The target is cystatin-like protein isoform X1 from the snail Biomphalaria, or possibly one domain of it. Its binding site combines a helix face with nearby loops, and the binder is a nanobody.

Target sequence: MKSVLLLMLTVAHYTSASSAGSERQYETTLLDPYVVFAMTAINDYFCEKGDDSPRAALRLVKATCQLVAGNLYRFIIEVSGGQTIDECTVKVWSRPWLPKQEATKTTVLDCVPKI

Starting nanobody: QVQLVESGGGLVQAGGSLRLSCAASGLIFRILTMAWFRRAPGKEREFVAAIILLIDYTYYADSVKGRFTISRDHAKNTVSLQMNSLRPEDTAVYYCAASLEYLSEKSVRAKRFDYWGQGTRVTVSA

Structure prediction before any mutation:
């Protein structure tokens, strides 16, 4: 396989994934399985910072979905249980054709106090 | 407000199998994560297996992966631990625990569990 052909396939793959779909509103509730994944990640986020105070979801502030290789969900979740109420921004990337342990990748972008 | 009752413990030879059950009663709709912990004589409790109930997401301690399976019965409000290929080092009192939090592999610790069963003894003979 020539290096130029591999690069072209890589670029085409990237471009196709980037243009697969626009980000749109995702109508859901706090019982959504992907919100559950987000909440587990939020609790991991605080635990890794040495904060053992458990967080509970108060409100789903925003939810969007984008069709990529799979679906990319973005959530803003208001959480209680710490010293402040925090707004956490979380991405959840779902590729359901992958094995269970790899099918869902969750990233907490930040959690900031809400005044 | 939540009561947990374990059953299914006993004596078994190495290589054998046992199935533990945990029946939950009371205000169980608030429970988000259930787990099994175990305590060998003279040691601290250690995590064995857990399930996030809403999504049936399961995870295990490395020492039991591939041998133990946690599952739940939606109709009976029970969580079970199927233990296969048992070894003498699996000898312990096994505890069912319930948490009001969504806990993952990174956050599962005994102090994060609000309700505990009385324990059931498992003895694995050589």
């Amino acid at each position: 396989m020539k290096s130029v052909l591999l690069l072209m396939l890589t670029v085409a793959h990237y471009t196709s994934a980037s243009s697969a779909g626009s980000e749109r509103q995702y109508e859901t509730t706090l019982l959504d399985p992907y919100v559950v994944f987000a909440m587990t990640a939020i609790n991991d986020y605080f635990c890794e910072k040495g904060d053992d105070s458990p967080r509970a979801a108060l409100r789903l502030v925003k939810a969007t979905c984008q069709l990529v290789a799979g679906n990319l969900y973005r959530f803003i979740i208001e959480v209680s249980g710490g010293q402040t109420i925090d707004e956490c921004t979380v991405k959840v990337w779902s590729r359901p054709w992958l094995p269970k342990q790899e099918a869902t990748k969750t990233t907490v972008l930040d959690c900031v106090p809400k005044i | 407000q939540v009561q947990l009752v374990e059953s299914g413990g006993g004596l078994v030879q190495a290589g054998g199998s046992l199935r533990l059950s945990c029946a939950a009663s009371g205000l169980i709709f608030r429970i988000l994560t259930m787990a099994w912990f175990r305590r060998a004589p003279g040691k601290e409790r250690e995590f064995v297996a857990a399930i996030i109930l809403l999504i049936d997401y399961t995870y295990y301690a490395d020492s039991v992966k591939g041998r133990f399976t946690i599952s739940r019965d939606h109709a009976k409000n029970t969580v079970s631990l199927q233990m296969n290929s048992l070894r003498p080092e699996d000898t312990a009192v096994y505890y069912c625990a319930a948490s009001l939090e969504y806990l993952s592999e990174k956050s599962v610790r005994a102090k994060r569990f609000d309700y505990w069963g009385q324990g059931t003894r498992v003895t694995v003979s050589a």

Numbering is sequential along each chain and follows no antibody scheme. Nothing was measured in the laboratory: all structures and outcomes here are computed predictions.

At the start, the nanobody's CDR2 loop covers target Leu31, Pro33, Val36 and Phe37. Its CDR3 loop runs along the target helix, past Thr40 and Asp44, to Asp52 and Pro54.

Binder Leu103, in CDR3, only grazes target Thr40. Does Leu103Phe weaken binding?

Result: No, it greatly strengthens predicted binding and is carried forward. The ring rests against target Asn43 and Pro54, probably filling space that leucine left open. Contacts shift elsewhere too, with binder Arg112 gaining target Cys47 and Asp51.

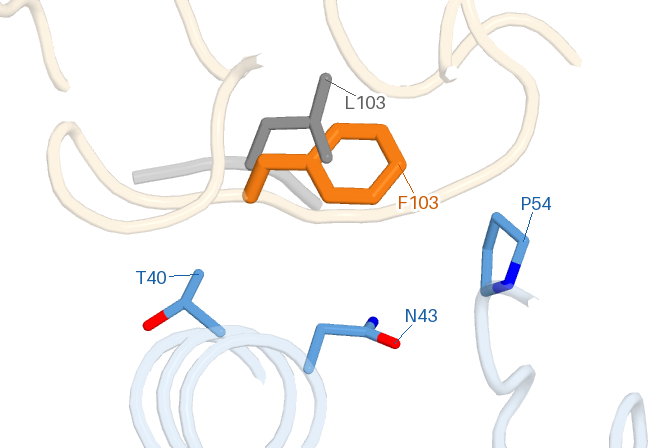
Leu103Phe, with the old side chain in gray, the new one in orange, and target Thr40, Asn43 and Pro54 in blue. The close-ups each come from a single predicted structure, whose polar contacts are dashed; the text counts only contacts that most of the models share.

Binder Ile52, in CDR2, lightly brushes target Val36 and Thr40. What is the verdict on Ile52His?

Result: Highly detrimental in the prediction, so isoleucine stays. The complex cannot be modelled reliably, leaving the new contacts unknown. A polar ring may be ill suited beside this largely nonpolar patch.

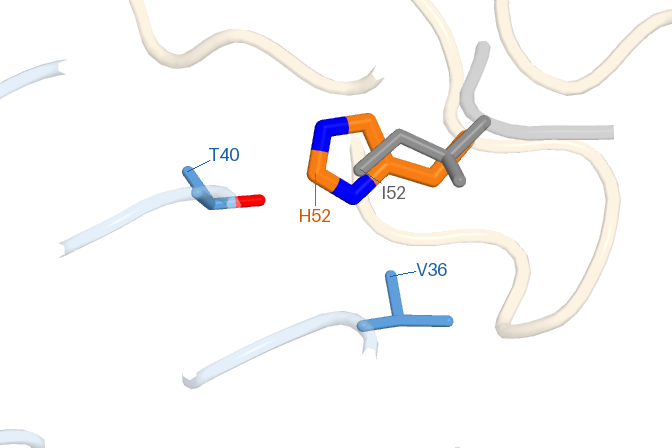
Ile52His beside target Val36 and Thr40.

Binder Arg112, in CDR3, touches target Cys47, hydrogen-bonds to the Asp51 backbone and forms a salt bridge with Asp52. Does Arg112Asn give the target a stronger partner than the best design so far?

Result: No, a weaker one is predicted. Asparagine lies against target Pro54 but loses arginine's contacts, and binder Phe103 leaves target Asn43. Either loss could contribute.

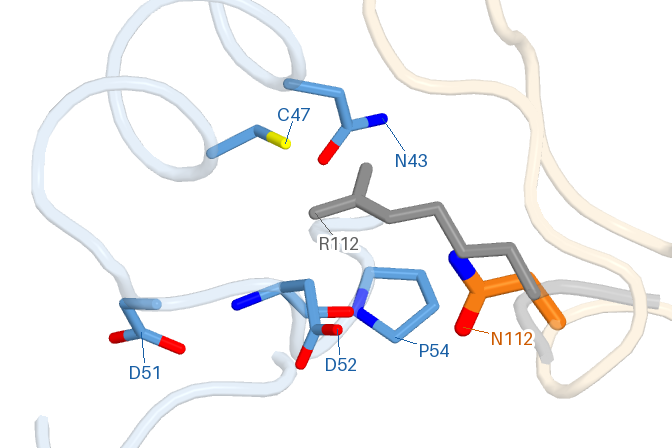
Arg112Asn with target Cys47, Asp51, Asp52 and Pro54.

Arg112Lys replaces the same arginine while keeping a positive charge for target Asp52. Is this binder weaker or stronger?

Result: Much weaker, as modelled, so arginine stays. Lysine keeps the salt bridge and touches target Pro54, but loses Cys47 and Asp51, while binder Phe103 again leaves target Asn43. Charge alone seems insufficient, though the contacts do not explain why lysine fares worse than asparagine.

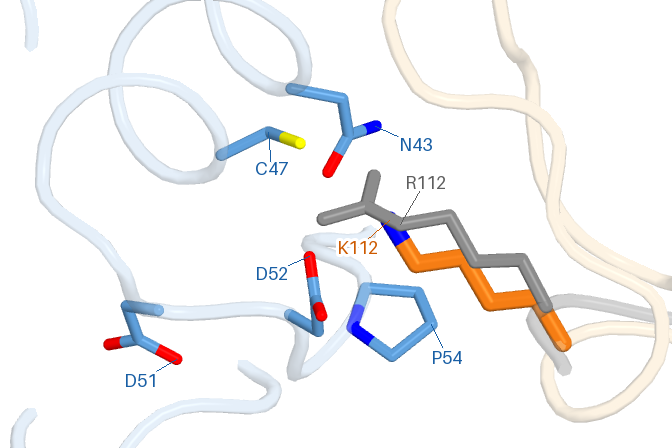
Arg112Lys with target Cys47, Asp51, Asp52 and Pro54.

Binder Glu101, in CDR3, lies against target Pro54 and Ala56. True or false: the Glu101Gly design and the best design so far bind about equally?

Result: True, according to the prediction, and the change is not kept. Glycine makes no lasting target contact, which suggests that glutamate contributes little overall.

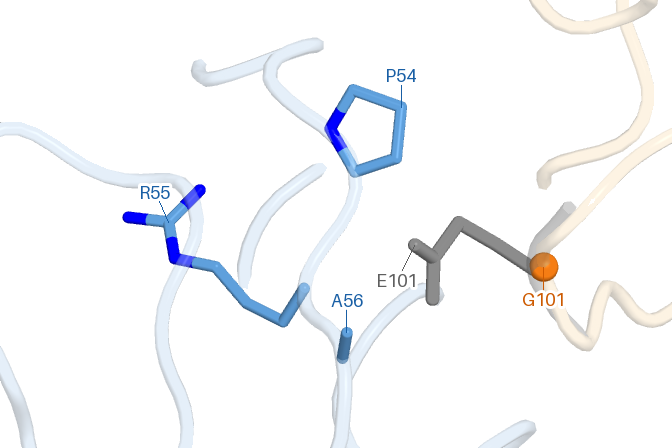
Glu101Gly near target Pro54, Arg55 and Ala56.

Does Glu101Asp, which shortens the acidic side chain resting on target Pro54 and Ala56, weaken binding?

Result: Yes, it is predicted to. Aspartate reaches only Pro54, and binder Phe103 loses target Asn43 and Pro54. Since glycine is tolerated, the likely cost is a charge held nearer the backbone that unsettles the loop.

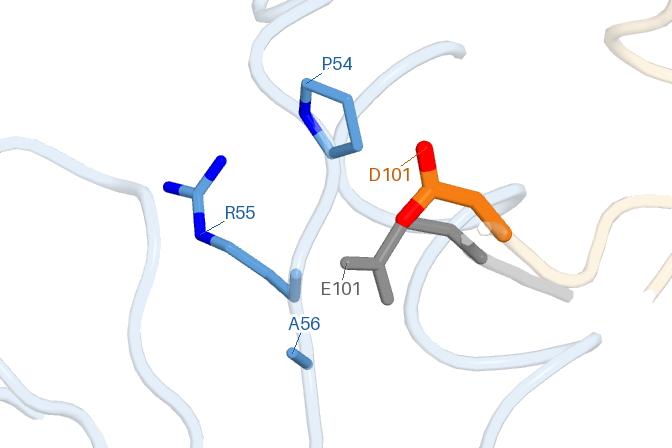
Glu101Asp near target Pro54, Arg55 and Ala56.

Glu101Phe replaces that glutamate, over target Pro54 and Ala56, with an aromatic residue. What is the verdict?

Result: Highly beneficial to computed binding, and it joins Leu103Phe in the best design so far. The ring spans target Pro54, Arg55 and Ala56, although binder Phe103 gives up target Asn43. A broad, flat, nonpolar face probably suits this stretch better than an acid does.

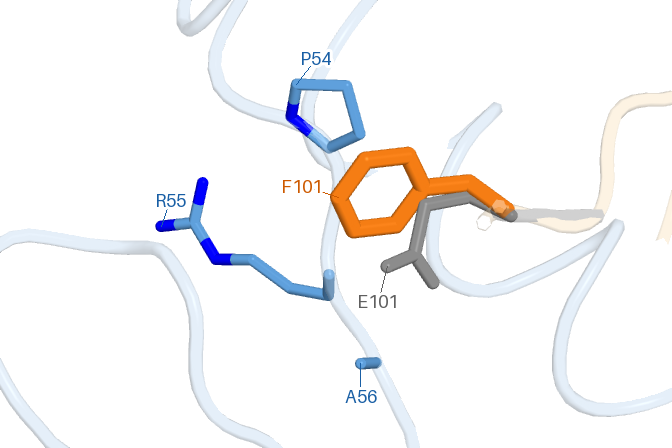
Glu101Phe near target Pro54, Arg55 and Ala56.

Binder Arg112 now touches target Cys47 and Pro54 and pairs with Asp52. Would Arg112Gly give the target a stronger partner?

Result: No, an equivalent one is predicted, and arginine is retained. Glycine merely skims Pro54, so the salt bridge appears dispensable here. Binder Phe101 may lessen the need for it, but asparagine and lysine were tried only with Glu101, so the comparison is uncertain.

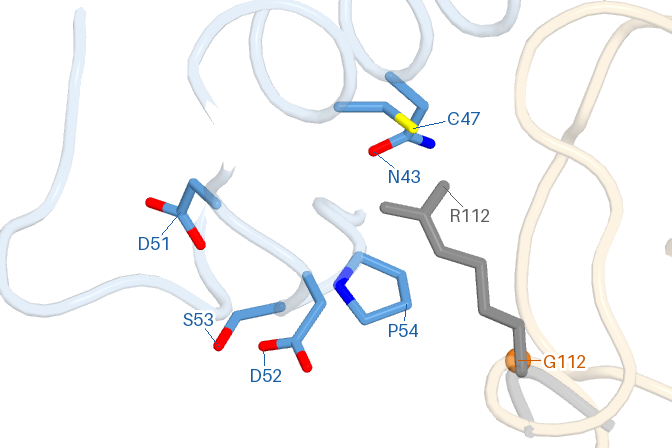
Arg112Gly with target Cys47, Asp52 and Pro54.

Binder Phe101 covers target Pro54, Arg55 and Ala56. Weaker or stronger: the design with Phe101Met?

Result: Far weaker in the prediction. Methionine touches the same residues, while binder Arg112 fits less closely against target Asp52. The contacts hardly explain so large a drop, but a flexible chain may be a poor substitute for a rigid ring.

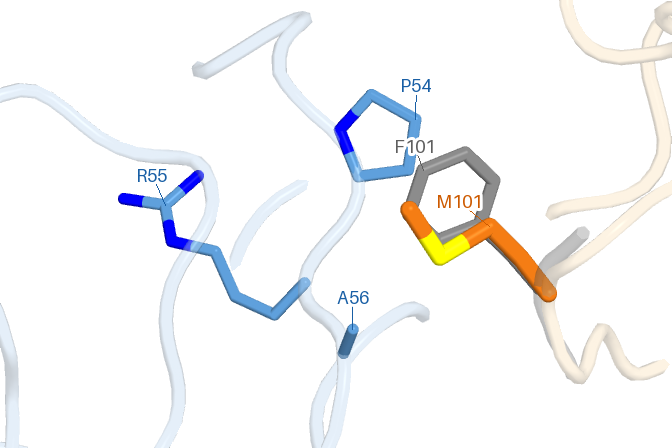
Phe101Met near target Pro54, Arg55 and Ala56.

Binder Ile55, in CDR2, nestles among target Pro33, Val36 and Phe37. True or false: Ile55Phe leaves binding about the same?

Result: True, as computed, and isoleucine stays. Phenylalanine meets the same residues, so this patch seems to accept either hydrophobic side chain without rewarding extra bulk.

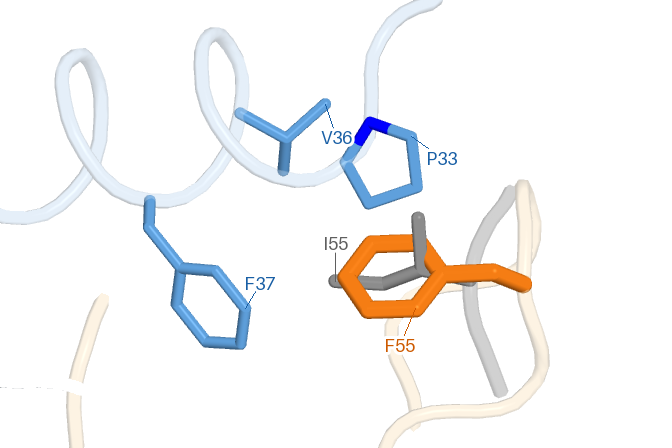
Ile55Phe beside target Pro33, Val36 and Phe37.

Phe101Val swaps the ring on target Pro54, Arg55 and Ala56 for a small, branched side chain. Does it weaken binding?

Result: Yes, predicted binding falls. Valine touches target Asn43 and Pro54 but misses Arg55 and Ala56, and binder Phe103 slips off Pro54. Valine probably lacks the reach and flat shape to cover this surface.

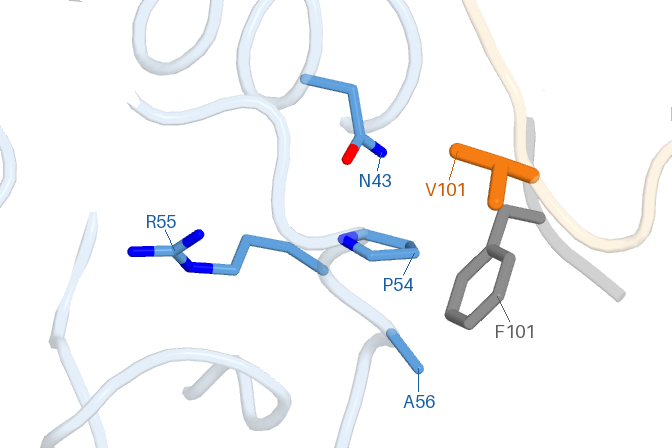
Phe101Val near target Asn43, Pro54, Arg55 and Ala56.

Binder Phe103 leans on target Pro54. What is the verdict on Phe103Ile?

Result: Detrimental to modelled binding, so phenylalanine stays. Isoleucine scarcely reaches Pro54, and binder Tyr57 and Thr58 lose contacts around target Phe37 and Lys100. As with the original leucine, a branched aliphatic chain seems to fit less well than a ring.

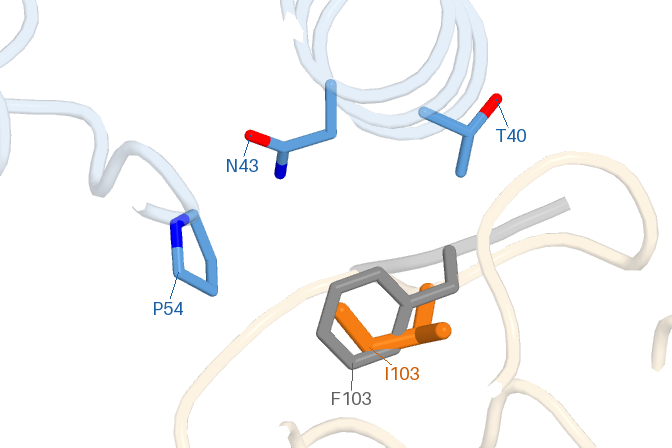
Phe103Ile with target Thr40, Asn43 and Pro54.

Binder Ser104, in CDR3, hydrogen-bonds to target Asp44. Does Ser104Tyr make a stronger partner than the best design so far?

Result: No, an equivalent one is expected, and serine remains. Tyrosine trades the hydrogen bond for contact with target Thr40, while binder Lys106 gains a backbone hydrogen bond to Asp44. Gains and losses may cancel.

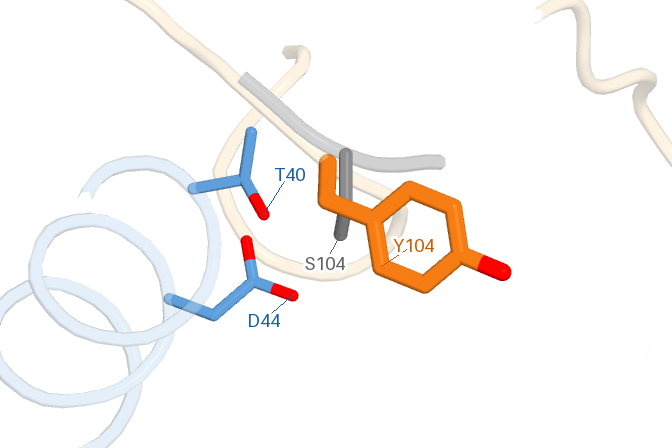
Ser104Tyr beside target Thr40 and Asp44.

Binder Tyr57, in CDR2, sits against target Phe37 and Lys100. Is the binder with Tyr57Arg weaker or stronger?

Result: Weaker, by prediction, so tyrosine stays. Arginine keeps Phe37 but loses Lys100, and binder Thr58 loses a hydrogen bond to that lysine. Repulsion between the positive charges is a plausible cause.

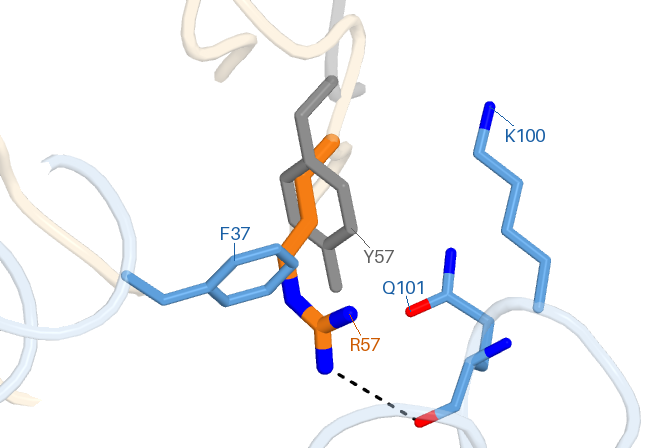
Tyr57Arg with target Phe37, Lys100 and Gln101.

Phe101Leu keeps a hydrophobic side chain where the ring meets target Pro54, Arg55 and Ala56. True or false: this design and the best so far bind about equally?

Result: False, it is predicted to bind far worse. Leucine holds Pro54 and Ala56 but misses Arg55, and binder Arg112 loses target Cys47. Together with methionine and valine, this suggests that aromatic shape matters beyond hydrophobicity.

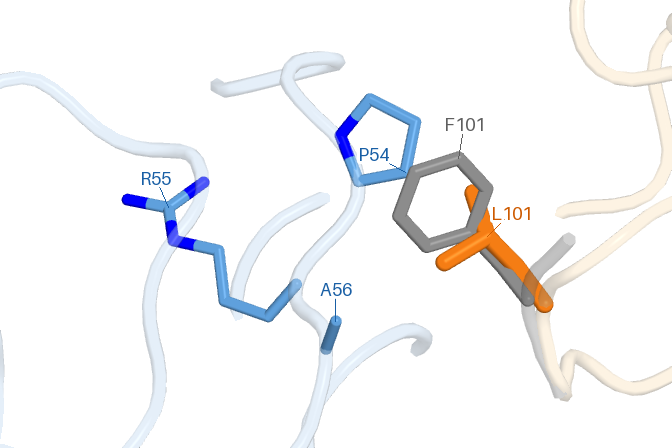
Phe101Leu near target Pro54, Arg55 and Ala56.

Binder Ser107, in CDR3, fits against target Asp44 and Cys47 and hydrogen-bonds to Asp44. Does Ser107Asp weaken binding?

Result: Yes, predicted binding drops sharply, and serine stays. Aspartate retains only the Cys47 contact. The likely reason is that a hydrogen-bond donor gives way to a negative charge beside acidic Asp44.

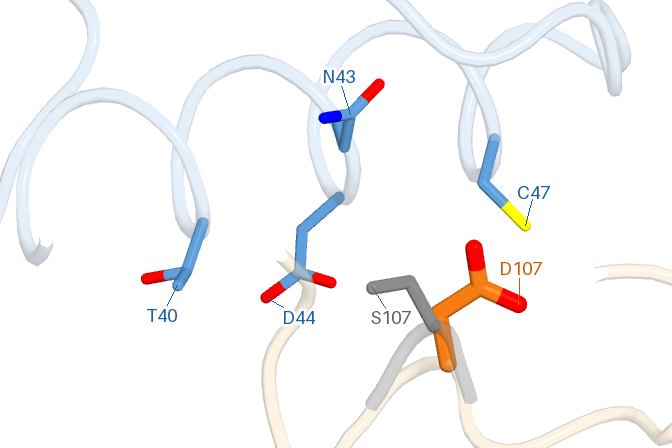
Ser107Asp with target Thr40, Asn43, Asp44 and Cys47.

The best design overall is Glu101Phe + Leu103Phe. It is predicted to bind far better than the starting nanobody, and its interface is modelled with confidence.

Final sequence: QVQLVESGGGLVQAGGSLRLSCAASGLIFRILTMAWFRRAPGKEREFVAAIILLIDYTYYADSVKGRFTISRDHAKNTVSLQMNSLRPEDTAVYYCAASLFYFSEKSVRAKRFDYWGQGTRVTVSA

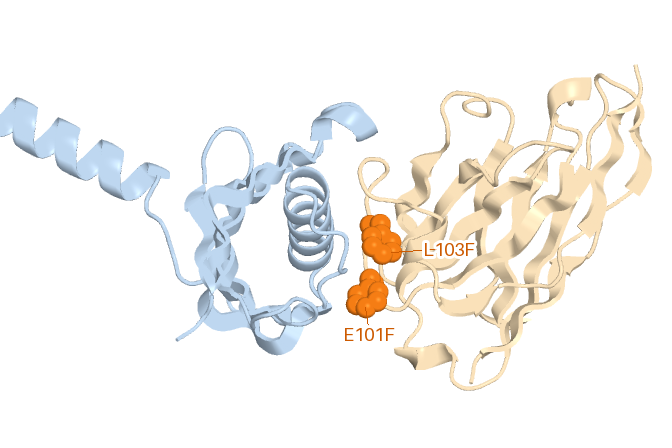
The final complex, with the target in pale blue, the binder in pale orange and the Glu101Phe + Leu103Phe side chains as orange spheres.

What does this target want from a binder? The predictions favor aromatic rings at binder positions 101 and 103, gathered around target Pro54. They also favor keeping Ser107 as a small hydrogen-bond donor to target Asp44. In CDR2 they favor Ile52, a hydrophobic residue at 55, and Tyr57 against target Phe37 and Lys100. Binder Tyr102 on the helix and Lys111 opposite target Asp52 also form part of the interface, but neither was varied.

Binder position 104 accepts serine or tyrosine, and position 112 accepts arginine or glycine with Phe101 present, although asparagine and lysine fare poorly there alongside Glu101. The predictions argue against aliphatic replacements for either phenylalanine, aspartate at 101 or 107, histidine at 52 and arginine at 57.